# Editing a minibinder against a SnoaL-like domain-containing protein

The target is a SnoaL-like domain-containing protein from Pseudomonadota.

Target sequence: MQYQTTLGRDELVDLALNKYFANVDAKNLDAVLDCFHDNAMITVQTAFTTHVGREGIKRMFVDFMESYETIIHRDFTCTIDEKNGRIAASFTAELKDHDGNTILLENTNFWRIRGDKFQEVYIYMSGANPLV

Starting binder sequence: SRAMEELELLRKNFADAQKKAAEGMPKEDAIEYLMNIIRALNTLKQKANEKEKKEIEELIKKVEEMLKKLQ

Predicted structure:
């Protein structure tokens, strides 16, 4: 509850799905990083792996974007709590590595928003963590 | 080890938090940064061996000391 967001429901959905995921899929690093506070955190809970601060998050995304030829996030189901600045989404992550193998993950993200940017992201994956 | 690599990144995060706080980062932002570092260290402990846990706990103590001074 400590965080207050300046965004309404449609803007929260836009932040998570378009400003964030569509730009992750497009490998637009700068646009993805702009979604985060400089002191933000991403935790992949199912892998006990945390990326802290803009530098840690940048390092993770550089590695992720270089590791896969194709990145697709699709089939979103979102739950929004405007009052408390929360977004939850379930989705399919479809990754193609450079050897042509397809990896499918059924993931859930839980975002905590402060103002108009992500402060904390919690990720739960159905398989091995590609965000190392 | 992988846990030690992650610990080194978190040591750099703490140094960065100290630097930014000294440079005038708003108190609330510094508190959130330090709390995130502690959360990351506690997560890292879950996959660390006993020697690595001791190093992680030492850093937690230092981060908690700074957090206490800000609160």
């Amino acid at each position: 509850m400590q965080y207050q967001t300046t965004l309404g429901r449609d803007e929260l959905v836009d932040l998570a799905l378009n400003k964030y995921f569509a730009n992750v899929d497009a490998k637009n690093l700068d646009a993805v990083l702009d979604c985060f506070h400089d002191n933000a955190m991403i935790t992949v809970q199912t892998a006990f792996t945390t990326h802290v601060g803009r530098e840690g998050i940048k390092r993770m995304f550089v590695d992720f974007m270089e590791s896969y030829e194709t990145i697709i996030h699709r089939d979103f189901t979102c739950t929004i709590d405007e009052k408390n600045g929360r977004i939850a989404a379930s989705f399919t992550a479809e990754l193609k590595d450079h050897d042509g193998n397809t990896i499918l993950l059924e993931n859930t993200n839980f975002w905590r928003i402060r103002g108009d940017k992500f402060q904390e992201v919690y990720i739960y994956m159905s398989g091995a963590n590609p965000l190392v | 080890s992988r846990a030690m690599e992650e610990l080194e990144l978190l040591r750099k995060n703490f140094a960065d938090a100290q630097k930014k706080a000294a440079e005038g980062m708003p108190k609330e932002d510094a508190i959130e940064y330090l709390m995130n570092i502690i959360r990351a260290l506690n997560t890292l402990k879950q996959k660390a061996n006993e020697k690595e846990k001791k190093e992680i706990e030492e850093l937690i103590k230092k981060v908690e000391e700074m957090l206490k001074k800000l609160q």

Every structure and binding effect described here is computed rather than measured.

## 1. E6P

Binder E6, in helix 1, only grazes target F48, T49 and T50. What E6P is predicted to do to binding is weaken it, so the starting design remains the incumbent. The variant has no reliable placement on the target. Proline lacks a backbone NH and may distort the helix, which could matter more than the faint contacts of the glutamate.

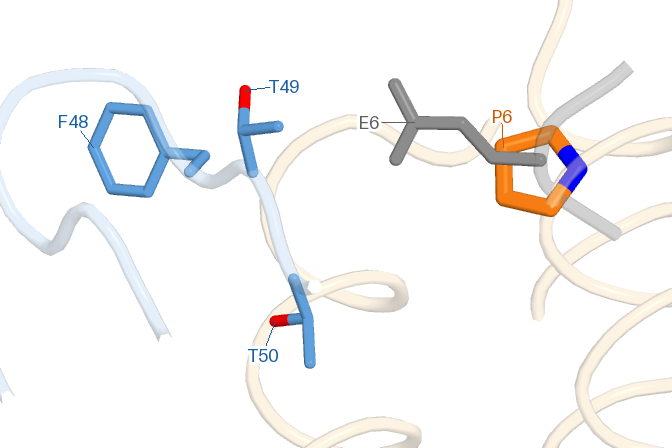
E6P near target F48, T49 and T50, with the old side chain gray, the new one orange and target residues blue. These views use one predicted model apiece and draw its polar contacts as dashes; a bond that most other predictions lack is treated as absent in the text.

## 2. E6I and A40L

This design edits the peripheral E6 together with binder A40, which rests against target T50 from helix 2. The pair is predicted to make a looser binder than the incumbent and is dropped. No dependable pose emerges. Leucine may be too large for the space alanine occupies, but its effect cannot be separated from that of E6I.

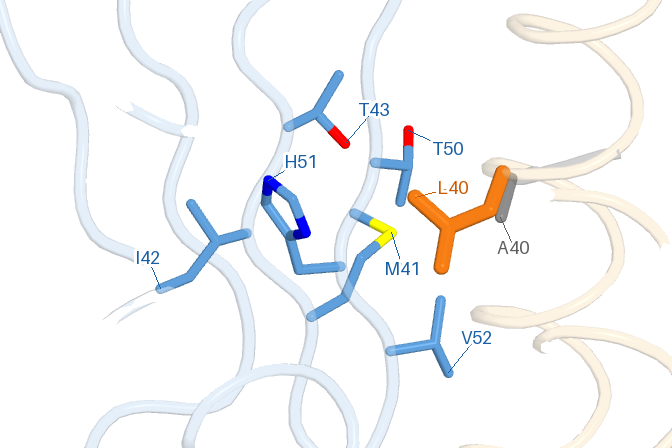
A40L laid onto the earlier design's pose, near target M41, T43, T50 and V52.

## 3. K47Y

Binder K47, in helix 2, lies against target F48 and hydrogen-bonds to the F48 backbone and to target T49. Once K47Y is introduced, the modelled interaction weakens, and K47 stays. The binder's placement becomes uncertain. A rigid aromatic side chain probably cannot reproduce the way a flexible lysine combines packing with hydrogen bonding.

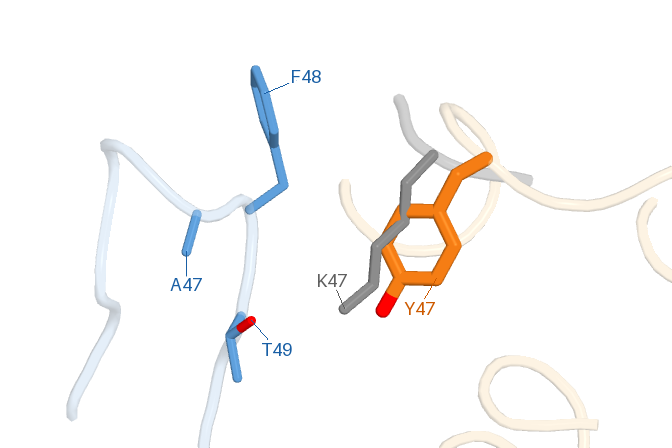
K47Y beside target A47, F48 and T49.

## 4. R2I

Binder R2, at the start of helix 1, contacts target V132. Variant R2I behaves in the prediction as a compromised binder and is set aside. There is no trustworthy pose from which to read new contacts. Isoleucine might seem a natural partner for valine, but this position may depend on the reach or polarity of arginine.

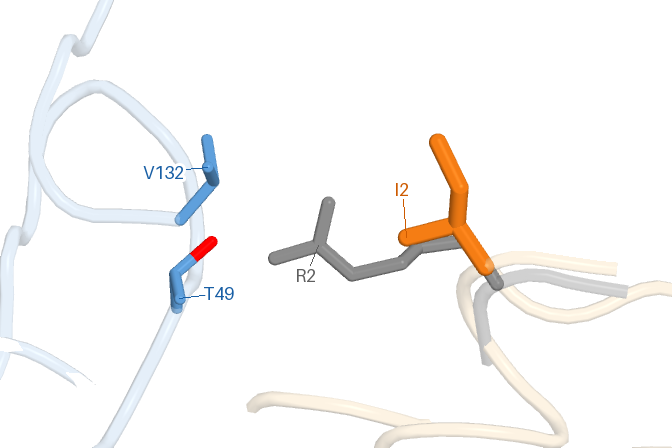
R2I with target T49 and V132.

## 5. A40T

Binder A40, whose methyl group meets target T50, now changes alone. When introduced into this binder, A40T has essentially no effect on predicted binding, and the incumbent stands.

The threonine touches target M41 as well as T50, and the pose shifts. Binder R2 gains hydrogen bonds to the target T50 backbone and to target H51, while binder E6 bonds to T50. In exchange, R2 leaves target V132, and binder N13 loses its hydrogen bond and packing with target V52. The gains and losses appear to cancel.

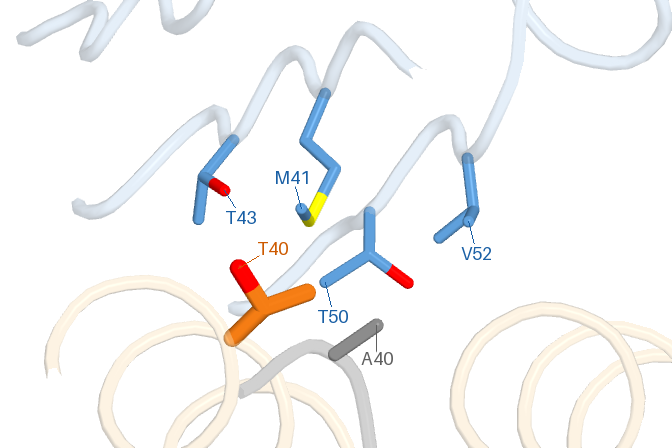
A40T among target M41, T43, T50 and V52.

## 6. L9I and A40L

Binder L9, in helix 1, leans on target R59, and binder A40 sits against target T50. The computed entry for L9I with A40L is a regression from the incumbent, so neither is kept. The complex has no well-defined arrangement. Both designs containing A40L fare worse, which fits crowding at position 40, although neither tests leucine alone.

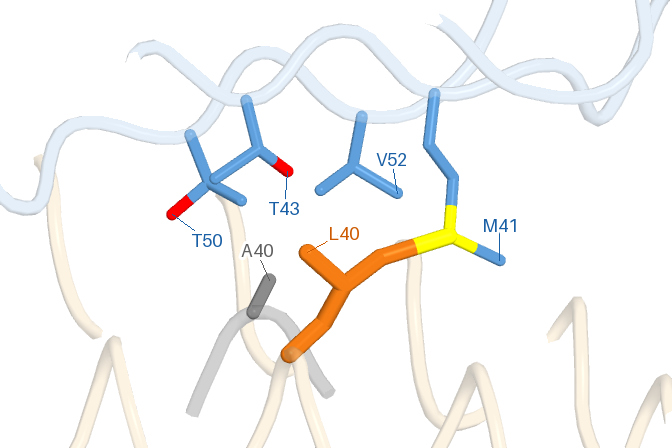
A40L facing target M41, T43, T50 and V52.

## 7. N13W and Y33H

Binder N13, in helix 1, touches target V52 and hydrogen-bonds to its backbone. Binder Y33, in helix 2, covers target N39 and V52. The predicted effect of N13W with Y33H is to weaken binding, and the incumbent is retained. No reliable pose is found. Tryptophan may be unable to replace the amide's hydrogen bond, and histidine offers less hydrophobic surface than tyrosine, so either edit could be responsible.

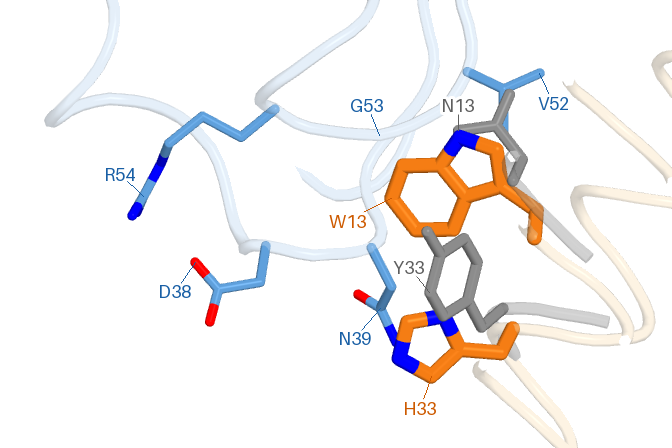
N13W and Y33H around target N39, V52 and G53.

## 8. R2H and L10W

Both edits fall in helix 1, where binder R2 meets target V132 and binder L10 meets target V52. Together they are expected to give a looser binder than the incumbent, and they are discarded. The binding geometry is unresolved. Tryptophan may overfill a spot that suits leucine, though design 4 suggests that losing R2 can be costly in itself.

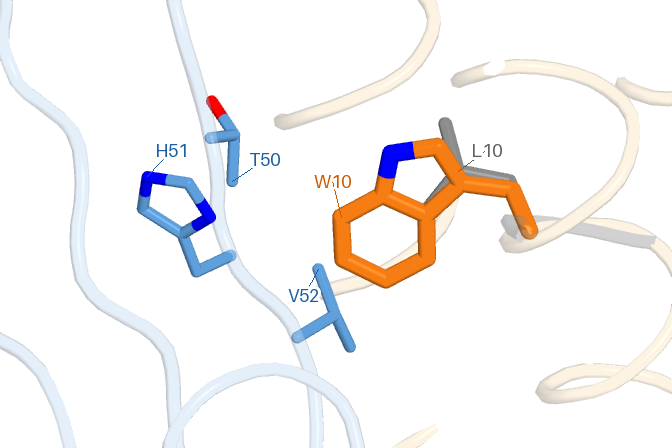
L10W laid onto the earlier design's pose, beside target T50, H51 and V52.

## 9. R39Q and K47Y

Binder R39, in helix 2, lies against target M41 and forms a salt bridge with target E120, close to the like charge of target R112. Binder K47 engages target F48 and T49. With R39Q and K47Y in place, the computed interaction weakens, and neither is carried forward.

The variant cannot be placed with confidence. Glutamine would remove the possible repulsion but also the salt bridge. Since K47Y is already unfavorable alone, this design says little about R39Q.

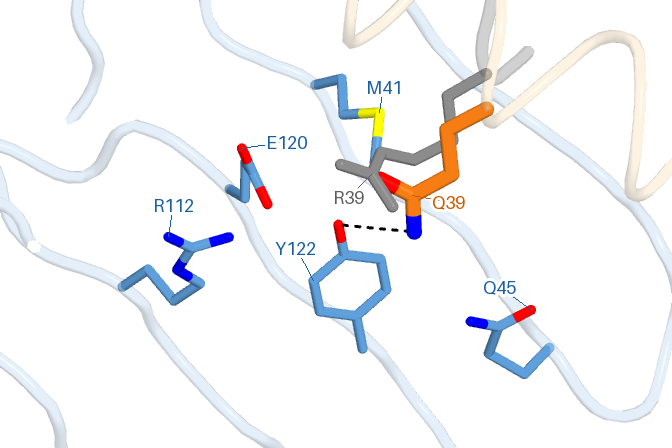
R39Q near target M41, R112 and E120.

## 10. Y33D

The ring of binder Y33, which contacts target N39 and V52, gives way to a short acid. Variant Y33D is modelled as a compromised binder, so tyrosine stays. No convincing pose results. Aspartate probably gives up the ring's packing and puts a charge beside the nonpolar valine.

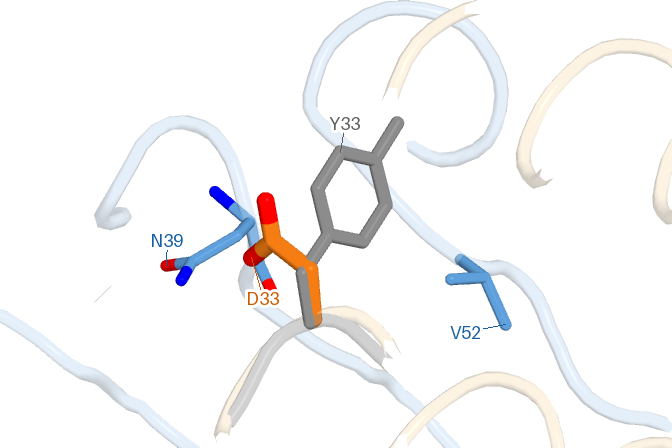
Y33D laid onto the earlier design's pose, with target N39 and V52.

## 11. T43I

Binder T43, in helix 2, rests against target F48. In this binder, T43I improves predicted binding, and the design becomes the incumbent.

I43 keeps the F48 contact and also reaches target T50, while binder R2 loses touch with target V132. Isoleucine is beta-branched like threonine but has an ethyl group in place of the hydroxyl. The likely benefit is better nonpolar packing against the phenyl ring for only a little extra volume.

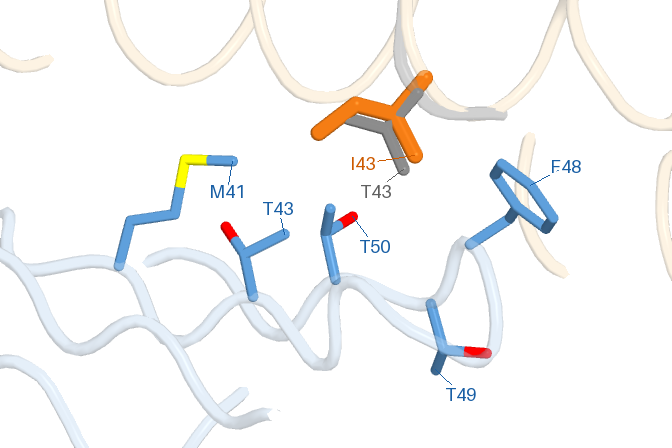
Binder T43I with target M41, T43, F48 and T50.

## 12. E28I and Y33K

In helix 2, binder E28 brushes target M1, and Y33 lies over target N39 and V52. The entry for E28I with Y33K is a large predicted regression, and the T43I incumbent holds. The pose is too uncertain to assign contacts. E28I may contribute, but histidine, aspartate and lysine at position 33 all appear in poorer designs, suggesting that this patch prefers the broad tyrosine ring.

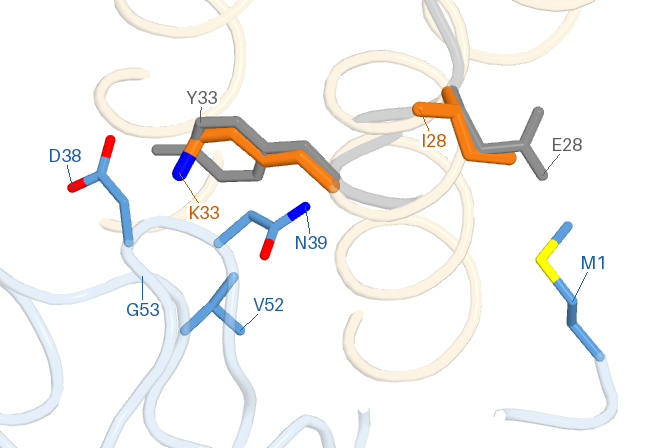
Y33K and E28I laid onto the earlier design's pose, near target M1, N39 and V52.

## 13. L9D and F14Y

In helix 1 of the incumbent, L9 makes only glancing contact with target R59, and F14 has no lasting target partner. What L9D and F14Y do to modelled binding is strengthen it, and both join T43I in the new incumbent.

Neither new side chain holds a steady target contact. Elsewhere, binder E32 trades its hydrogen bond and packing with target Y3 for a salt bridge to target R112 and packing against target R114. Binder I43 gains contact with target T43. The benefit may come from this indirect adjustment, but the contacts do not show how either edit would cause it.

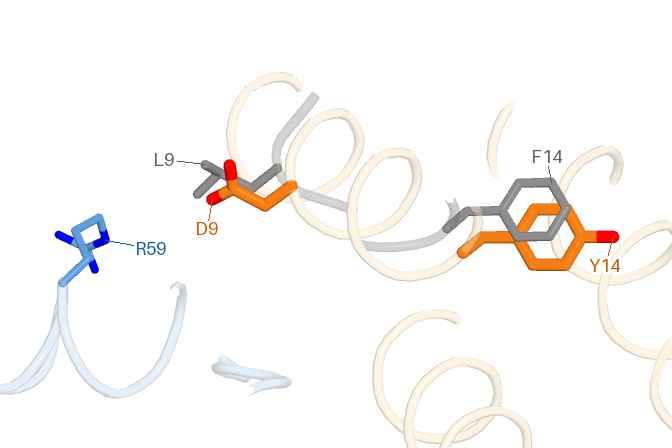
L9D and F14Y with target R59.

## 14. M35K and N36I

Binder M35, in helix 2, has no persistent target contact. Its neighbor N36 touches target M41 and hydrogen-bonds to the backbones of target N39 and Q119. M35K with N36I is predicted to make a far looser binder than the incumbent, and the pair is rejected.

K35 finds no stable partner. I36 touches target M41, V52 and Q119, but its side chain cannot hydrogen-bond. Binder E32 loses its salt bridge to target R112 and its packing with target R114, and binder R39 comes off M41. Leaving backbone polar groups unsatisfied is a plausible cost, although M35K may share the blame.

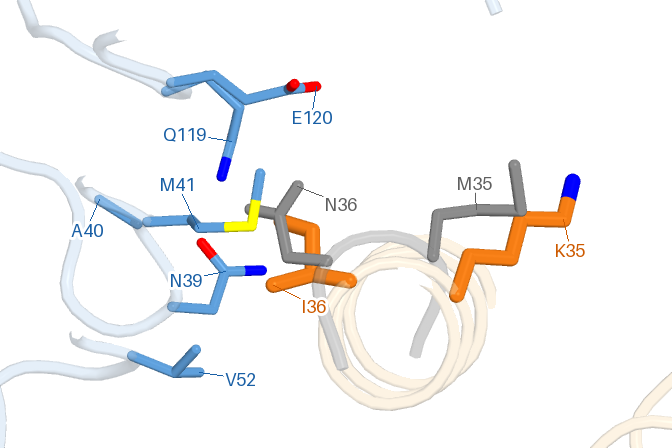
N36I and M35K near target N39, M41, V52 and Q119.

## 15. A40V and I43W

Binder A40 meets target T50, and one helical turn along, binder I43 now sits against target T43 and F48. The variant with A40V and I43W behaves computationally as a severely compromised binder, leaving the incumbent in place. It has no credible bound pose. Both edits add bulk to the same face of helix 2 and may hold it away from the target's strands.

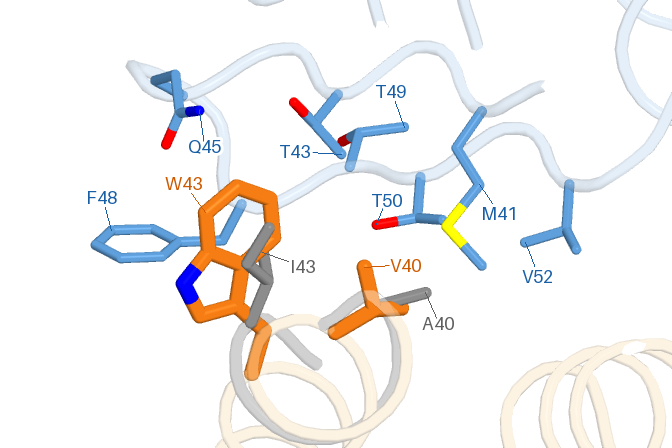
I43W and A40V facing target M41, T43, F48 and T50.

## 16. M25E and N42E

Binder M25, in a loop, and N42, in helix 2, both lack steady contact with the target. Introduced together, M25E and N42E improve computed binding, and this design becomes the incumbent.

E25 just skims target N39, E42 has no regular partner, and binder E32 gains a salt bridge to target R114. Extra negative charge may suit a surface bearing R112 and R114, but neither edit can be credited alone.

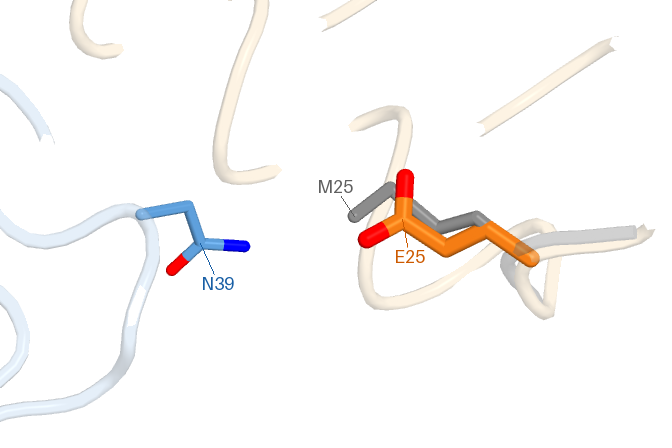
M25E near target N39.

## 17. E5P

Binder E5, early in helix 1, makes no sustained contact with the target. The entry for E5P is no appreciable predicted change from the incumbent, and the edit is not adopted. P5 likewise has no steady partner. Proline may be easier to accommodate here than at position 6, which lies further into the helix and grazes the target, though the two edits are made on different backgrounds.

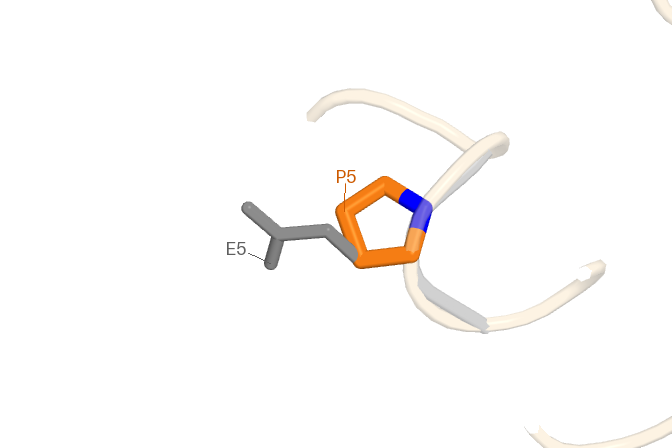
E5P, with no target residue close enough to be drawn.

## What the target wants from a binder

The best design carries L9D, F14Y, M25E, N42E and T43I. It is predicted to be a far better binder than the starting design, and its interface is modelled with confidence.

Final binder sequence: SRAMEELEDLRKNYADAQKKAAEGEPKEDAIEYLMNIIRALEILKQKANEKEKKEIEELIKKVEEMLKKLQ

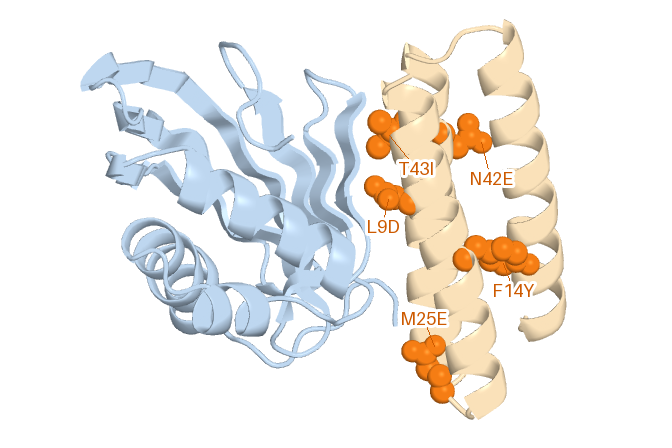
The final complex, with the target pale blue, the binder pale orange and the side chains that differ from the start as orange spheres.

The predictions favor an interface carried mainly by binder helix 2. Around target F48, they favor a medium-sized hydrophobic residue at binder position 43, where isoleucine is the only improvement traced to a single edit. Binder Q46 and K47 add packing there, and K47 supplies hydrogen bonds. Binder position 40, facing target T50, appears to need a small residue, with alanine and threonine about equal.

Around target N39 and V52, the favored design keeps binder Y33 and L10 for packing, and the amides of binder N13 and N36 for hydrogen bonds to the target backbone. Its charges are largely complementary: binder D29 pairs with target R114, binder E32 with target R112 and R114, and binder R39 with target E120. Both paired edits that improve the prediction add acidic residues outside the main contacts, though their role is uncertain.

The predictions argue against proline at binder position 6, tyrosine at 47, aspartate at 33 and, in the starting design, isoleucine at 2. On the weaker evidence of combined edits, they also discourage other replacements of Y33, bulky residues at 10, 13, 40 and 43, and trading the hydrogen bonds of N36 for hydrophobic contact.